A nanobody against the corrinoid/iron-sulfur protein large subunit

A glutamate projecting from a helix, with hydrophobic side chains beside it and aspartates along the preceding turns, marked the centre of this site. The target was the large subunit of a corrinoid/iron-sulfur protein from Bacillota, or possibly one domain of it, and the binder was a 115-residue nanobody. All structures were predicted, and every judgement of binding was computed from their interfaces rather than measured.

Target sequence: MYLNNIKLLFIQPCVAESKKIRFKAEFSSDVSNIMPYLNSVVKSGSYNSNMPSFTFKKDSRLINIYANDMTVAKAINETDAYSIMDFVKDLINETYDNKNSIEPNYEMRKKPSAFKIYSYLPKKNCKKCGETTCIAFASKLLTGVKTLNQCDVLEEEQYKEKLKSLNDLLELV

Starting binder: QLQLVESGGGLVQAGGSMRLSCAASRNIYKFVIGWHRQAPGKQRELVAKIGIFITIYADSVKGRFTISRDNTKNTVYLQMNSLKVEDTAVYYCAASEINYEDEYWGQGTQVTVSS

Folding the sequences together gives this model.
Amino acid sequence: MYLNNIKLLFIQPCVAESKKIRFKAEFSSDVSNIMPYLNSVVKSGSYNSNMPSFTFKKDSRLINIYANDMTVAKAINETDAYSIMDFVKDLINETYDNKNSIEPNYEMRKKPSAFKIYSYLPKKNCKKCGETTCIAFASKLLTGVKTLNQCDVLEEEQYKEKLKSLNDLLELV
Amino acid sequence: QLQLVESGGGLVQAGGSMRLSCAASRNIYKFVIGWHRQAPGKQRELVAKIGIFITIYADSVKGRFTISRDNTKNTVYLQMNSLKVEDTAVYYCAASEINYEDEYWGQGTQVTVSS
């Protein structure tokens, strides 16, 4: 078995959400060589070949995989921490076992541009969100200053598919 | 112990479709479950397998066969479309638990594709 064990090292309260925790855990094996394959399997993840590292979200938890350890933000509690560790262990081992059938992906995932975000917005420039233009709103979405629910026009039925695309693009920010 | 019971095999004309089922005796969540086939005089070969995260197909069946799982029914399905005479074989359901070497096998079901 490629990764036999993940050992919890420490738990800390999250700064912004004191009811949630962050934690670090150590791998029994170096997993750096599997990261390009993880990048193929987990489409929403972010591979950094220079670290190396692989980062993705699972149900709002931010999971960072490094060569010999992992860190997680926004876990619910210690029980959730062990559940996440088990999930990561299974993901890594299944990926390793099938690596000969997986095309590795070495591309680092890029942040969407403000223009890409803008392309899905209604472009009414109505100012109801507090921004003078929809392109300004798009820029603020990328920085986290604004959220999609601050554009009431996006709730209209005609924008249902565009709203879904916007949520997918912003998952990475 | 895991018991696997296959169903759905039989005779079908070339170009036709067939669905195989593999019912497991207990929860299959952490299992990799697959279909293998053995034609007369040939070695057993993987057809398709489905794990928690990854689904694999043999090149010879890509685009024609679809594997799926229903964890609430503890069942794995193989939908076979555009069947060819070359698909004639005994089809076996097999399972292994992720991180373990033990394998479990069904009894096999005959699929015969007539021209």

Residues are numbered sequentially along each chain, with no antibody numbering scheme. In the starting model that glutamate, E94, was held by backbone hydrogen bonds with I52, F53 and I54 of the binder's CDR2. Around them, binder K30 paired with target D86 and D90, binder I56 rested on target S101, and binder N99 reached target M1, D90 and N93. Each mutant was built on and compared with the reference, meaning the best design up to that point.

1. With I to N at position 54 in place, the binder was predicted to fall far short of the reference. This CDR2 isoleucine had lain against target V41, E94, T95 and N98. The mutant could not be placed on the target with confidence, so I could only infer that a polar amide was a poor substitute for a branched hydrocarbon in that patch.

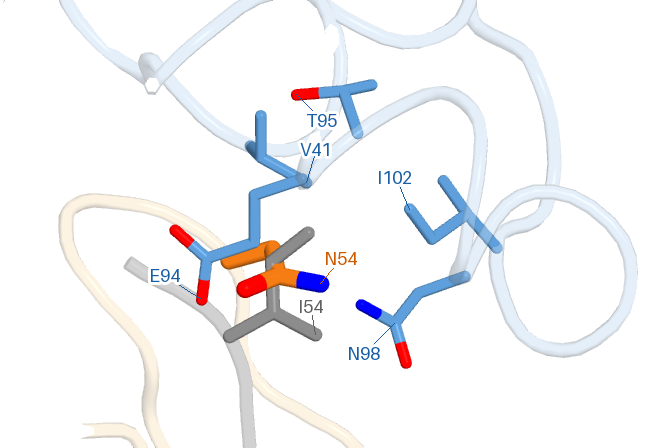
I to N at binder position 54, with the old side chain in gray, the new one in orange, and target V41, E94, T95, N98 and I102 in blue. Here and below, any dashes link polar atoms that lie close in one sampled model; the text goes by what most predictions agree on, which may be fewer bonds.

2. On changing K to L at position 49, predicted binding went down sharply. The CDR2 lysine had donated a hydrogen bond to target N98, and without it no reliable complex emerged. Leucine is shorter and has no side-chain donor, which suggested that reach and a polar tip mattered here.

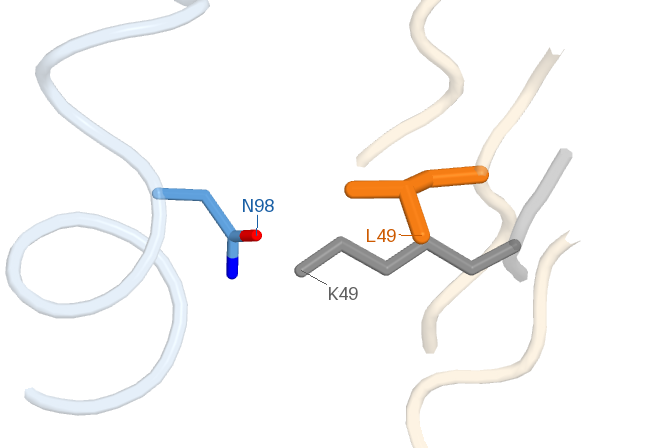
K to L at binder position 49, shown with target N98.

3. For this binder, N to R at position 99 was about neutral for computed binding. The CDR3 asparagine had touched target M1 and hydrogen-bonded to D90 and N93. Arginine instead formed a salt bridge with target D86, while coming close to the like charge of target K89. The gains and costs may have cancelled, and the mutation was not kept.

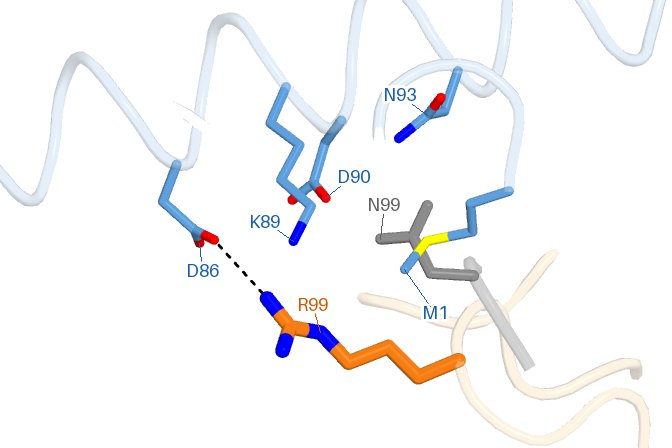
N to R at binder position 99, shown with target M1, D86, K89, D90 and N93.

4. The mutant with K to Y at position 30 was expected to bind much more weakly than the reference. This CDR1 lysine had formed salt bridges with target D86 and D90, which an uncharged ring cannot reproduce. The model gave no trustworthy arrangement for the mutant, consistent with a need for positive charge opposite that acidic stretch.

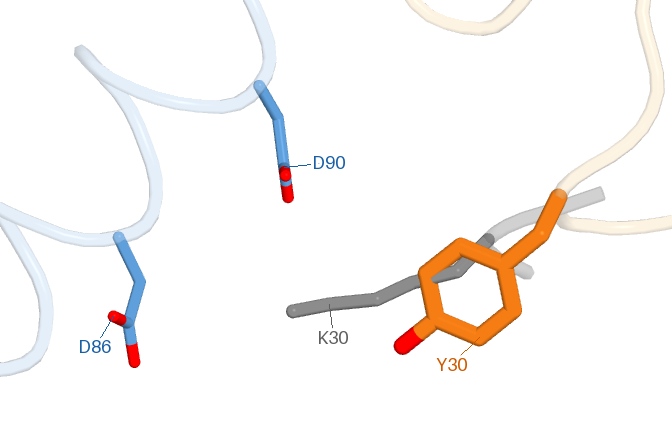
K to Y at binder position 30, shown with target D86 and D90.

5. The modelled complex with the binder bearing D to P at position 102 was likely no different in strength from the reference. Neither residue made steady contact with the target from this part of CDR3, which probably explained why losing a charge and restricting the backbone mattered so little. The starting design remained the reference.

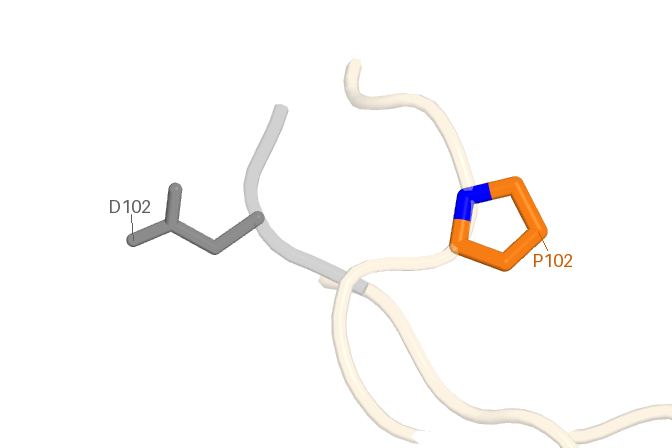
D to P at binder position 102, with the old binder laid onto the new pose and no target residue near enough to draw.

6. With I to L at position 52 in place, the binder was predicted to outperform the reference. Both isomers leaned on target D90 and kept the backbone hydrogen bond to E94, so the contacts did not explain the gain. Moving the branch away from the main chain may have eased the fit of CDR2. This mutant became the reference.

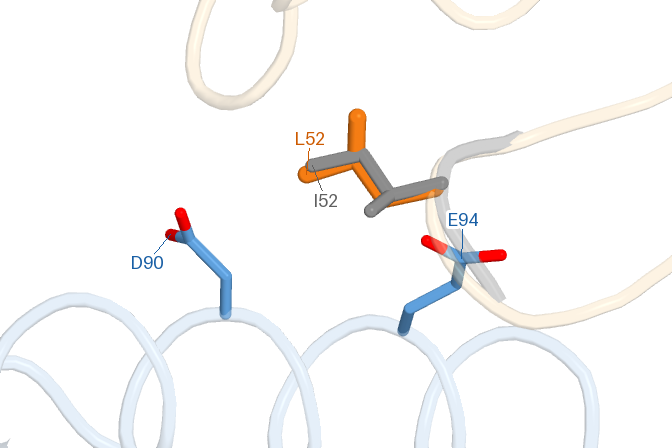
I to L at binder position 52, shown with target D90 and E94.

7. On changing F to N at position 53, computed binding dropped steeply. The CDR2 ring had covered target F87, D90, L91 and E94. Asparagine kept the backbone hydrogen bond and added a further hydrogen bond to E94, but packed only against L91. Binder V32 and I98 moved against target E94, while binder I54 lost target T95. The added polar contact apparently could not repay the loss of buried hydrophobic surface.

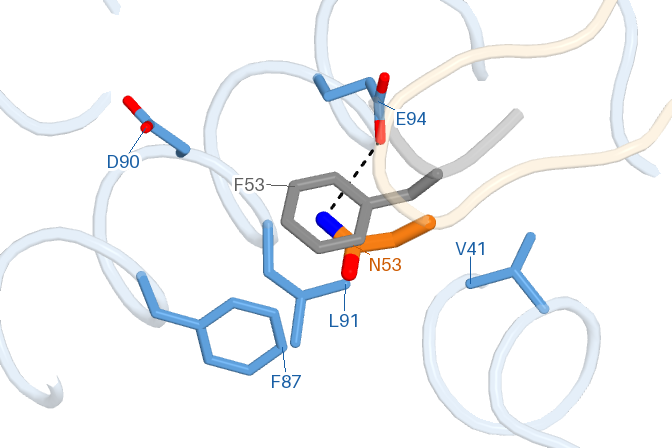
F to N at binder position 53, shown with target V41, F87, D90, L91 and E94.

8. For this binder, K to E at position 30 severely hindered predicted binding. The salt bridges to target D86 and D90 vanished, and the glutamate, presumably repelled, found no lasting partner. Binder L52 and I54 also came off target D90 and T95, respectively. New contacts from binder V32 and I98 to target E94, and from binder K49 to target S101, did not compensate. As with tyrosine, the missing positive charge seemed the simplest explanation.

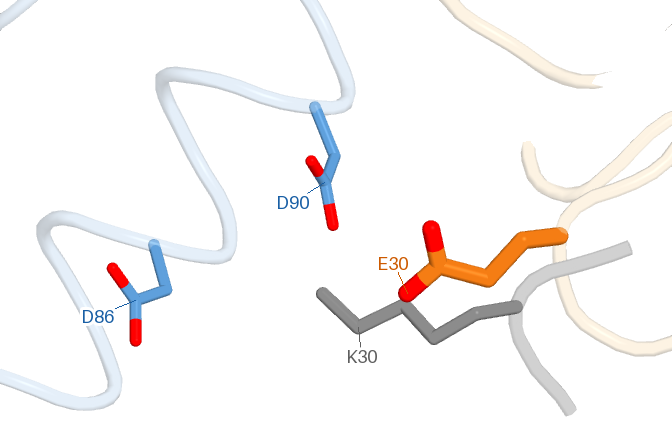
K to E at binder position 30, shown with target D86 and D90.

9. The mutant with G to A at position 51 was expected to bind far more weakly than the reference. The CDR2 glycine had only grazed target E94, yet adding a methyl group left no convincing model of the complex. I suspected that glycine permitted a loop shape that the following residues needed in order to engage E94.

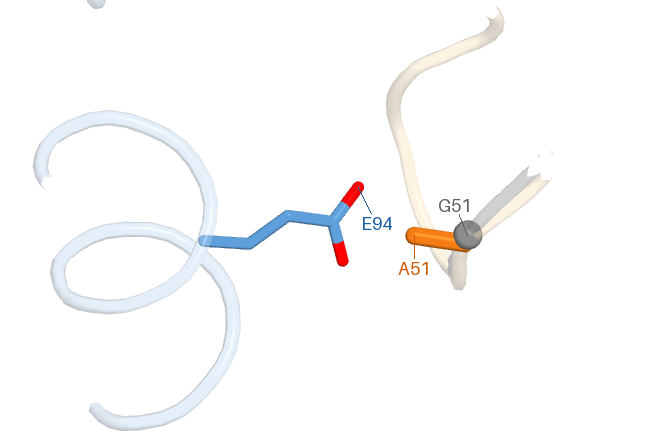
G to A at binder position 51, shown with target E94.

10. The modelled complex with the binder bearing G to I at position 51 was likely looser than with the reference. Isoleucine packed against target E94, binder Y29 reached target F87, and binder L52 reached target F87 and L91. However, binder L52 and F53 lost their backbone hydrogen bonds to E94, and F53 left target D90. The new packing may have softened the penalty relative to alanine; size alone could not account for that order.

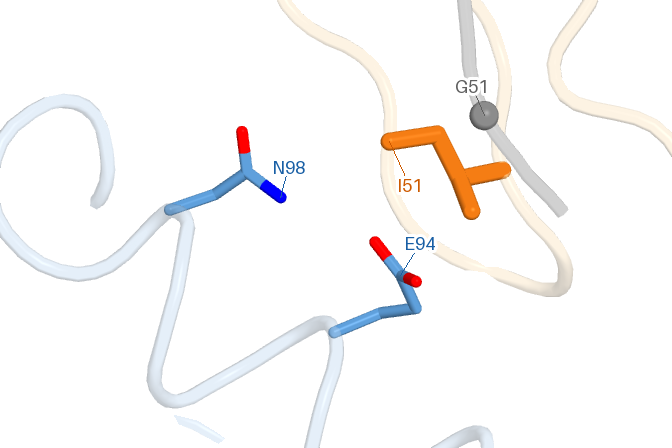
G to I at binder position 51, shown with target E94 and N98.

11. With N to Y at position 99 in place, the binder surpassed the reference in predicted binding. In the current reference, the asparagine had retained only its contact with target M1. Tyrosine kept that contact, lay against target N93, and hydrogen-bonded to D90 and N93. A broad ring with a polar tip seemed well suited to this edge of the site, and Y99 was carried forward with L52.

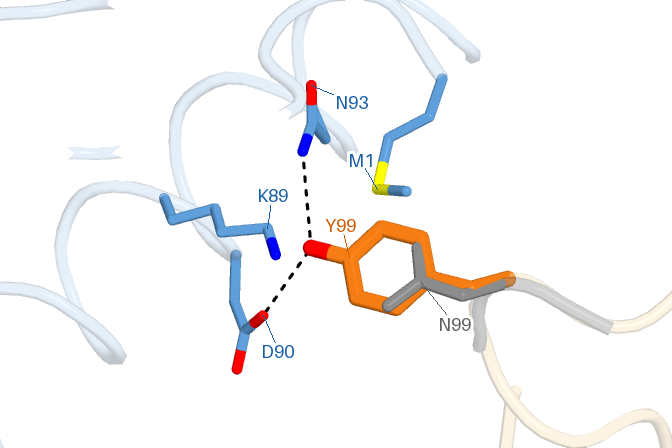
N to Y at binder position 99, shown with target M1, K89, D90 and N93.

12. On changing L to R at position 52, predicted binding went down. Arginine preserved the packing on target D90 and the backbone hydrogen bond to E94, and added a salt bridge to D90. Binder V32 and I98 also gained packing on the helix, but binder I54 lost target T95 and binder Y99 lost its hydrogen bond to target N93. An attractive charge pair had perhaps come at the expense of the surrounding fit.

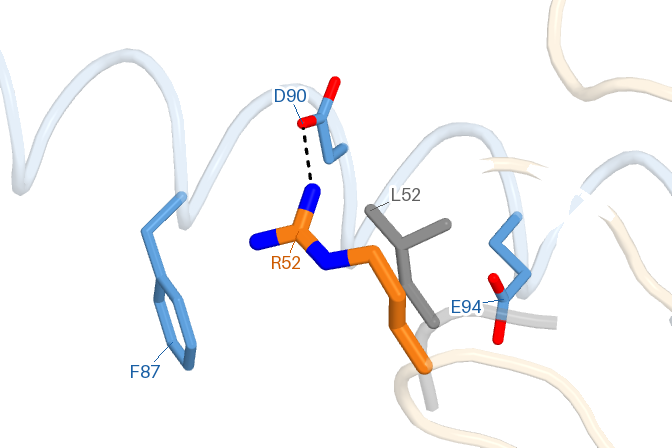
L to R at binder position 52, shown with target F87, D90 and E94.

13. For this binder, L to N at position 52 greatly hindered computed binding. The backbone hydrogen bond to target E94 survived, but the packing on D90 did not. The losses seen with arginine recurred, and binder K30 also gave up its salt bridge to D90, although binder V32 and I98 gained contact with E94. Asparagine probably offered too little hydrocarbon, which arginine's long stem had partly supplied.

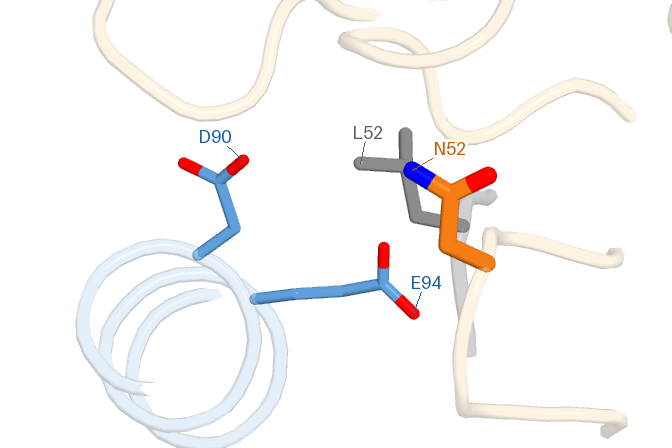
L to N at binder position 52, shown with target D90 and E94.

14. The mutant combining L to I at position 52 with S to R at position 96 was expected to bind more strongly than the reference. The restored isoleucine made the same contacts with target D90 and E94 as leucine, and neither residue at CDR3 position 96 touched the target consistently. The contacts therefore offered no explanation, especially as leucine had been preferred earlier. Neither mutation could be credited alone, and both entered the reference.

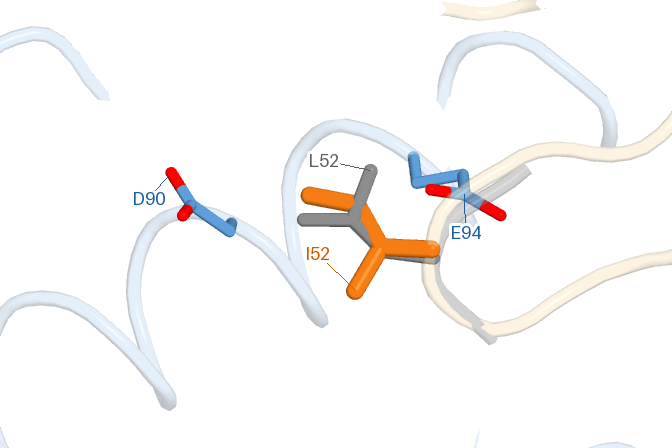
L to I at binder position 52, shown with target D90 and E94.

15. The complex with the binder bearing K to Q at position 49 and G to Y at position 51 was predicted to be much looser than with the reference. The lysine had hydrogen-bonded to target N98 and the glycine had brushed target E94, whereas the mutant had no dependable placement. Both positions had been sensitive before, so I could not divide the blame.

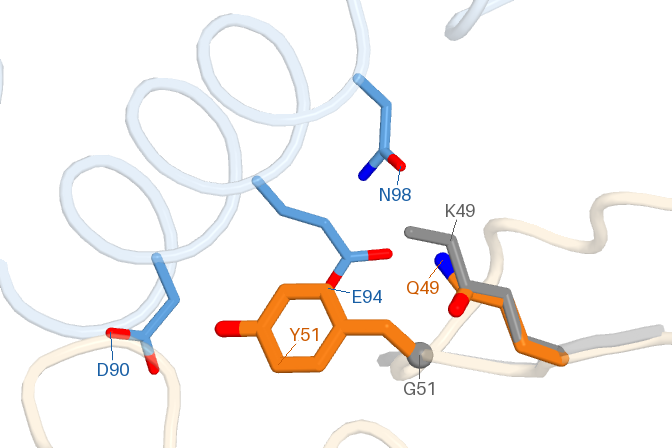
K to Q at binder position 49 and G to Y at position 51, laid onto the earlier design's pose, with target D90, E94 and N98.

16. With G to S at position 51 in place, the binder was predicted to underperform the reference by a wide margin. Serine, like glycine, scarcely met target E94, but binder I52 and F53 lost their backbone hydrogen bonds to it. Binder I52 also left target D90, which binder I98 now touched. The same backbone bonds had broken with isoleucine at position 51, supporting the idea that glycine maintained the loop's shape.

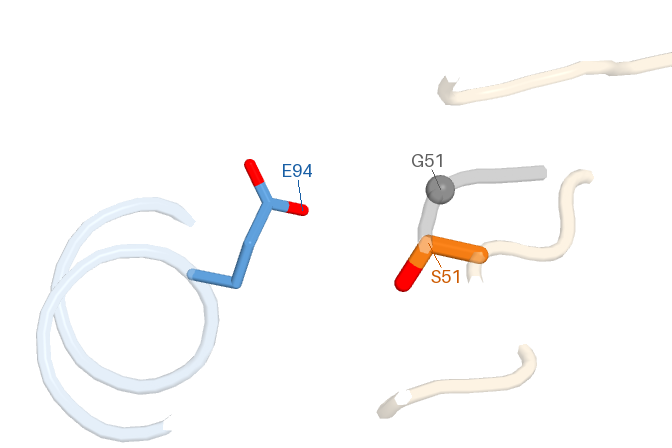
G to S at binder position 51, shown with target E94.

17. On changing I to L at position 98 and Y to N at position 99, computed binding stayed about where it was. Leucine packed against target D90 and E94, where isoleucine had only skimmed D90, and binder R96 gained a salt bridge to target D97. Asparagine kept the contact with target M1 and the hydrogen bonds to D90 and N93, but lost tyrosine's packing on K89 and N93. These CDR3 changes may have offset each other, and neither was kept.

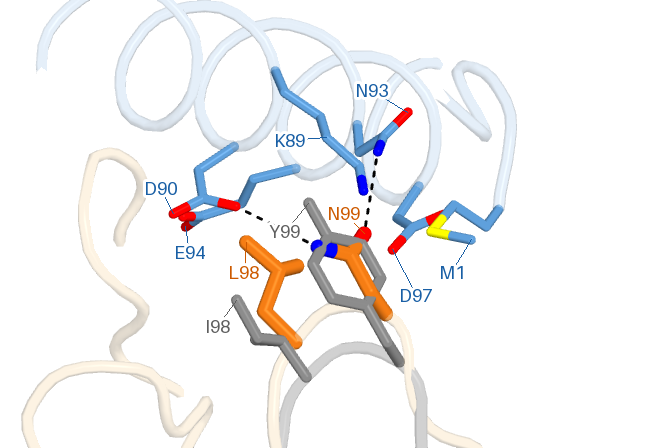
I to L at binder position 98 and Y to N at position 99, shown with target M1, K89, D90, N93, E94 and D97.

The best design overall was mutant 14, which differed from the start by S to R at position 96 and N to Y at position 99. Its interface was modelled with confidence, and its predicted binding was far better than that of the starting binder.

Final binder: QLQLVESGGGLVQAGGSMRLSCAASRNIYKFVIGWHRQAPGKQRELVAKIGIFITIYADSVKGRFTISRDNTKNTVYLQMNSLKVEDTAVYYCAAREIYYEDEYWGQGTQVTVSS

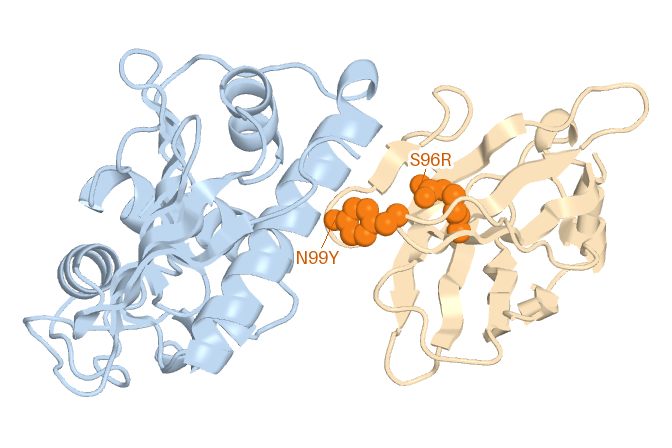
The whole final complex, with the target in pale blue, the binder in pale orange, and the changed binder side chains R96 and Y99 as orange spheres.

Taken together, the predictions favored a binder whose CDR2 backbone at positions 52 to 54 hydrogen-bonded to target E94, with glycine just before it at 51. That loop did best with leucine or isoleucine at 52 against target D90, phenylalanine at 53 over target F87 and L91, and isoleucine at 54 against target V41 and T95. Around it, the models favored lysine at 30 facing the target's aspartates, lysine at 49 reaching target N98, and tyrosine at 99 combining packing with hydrogen bonds near target N93. Binder R96 belonged to the best design, but its own contribution was unresolved. The predictions argued against replacing the binder's G51, putting polar residues at 52 to 54, or removing either lysine, and an added salt bridge or hydrogen bond did not help when existing contacts were lost with it.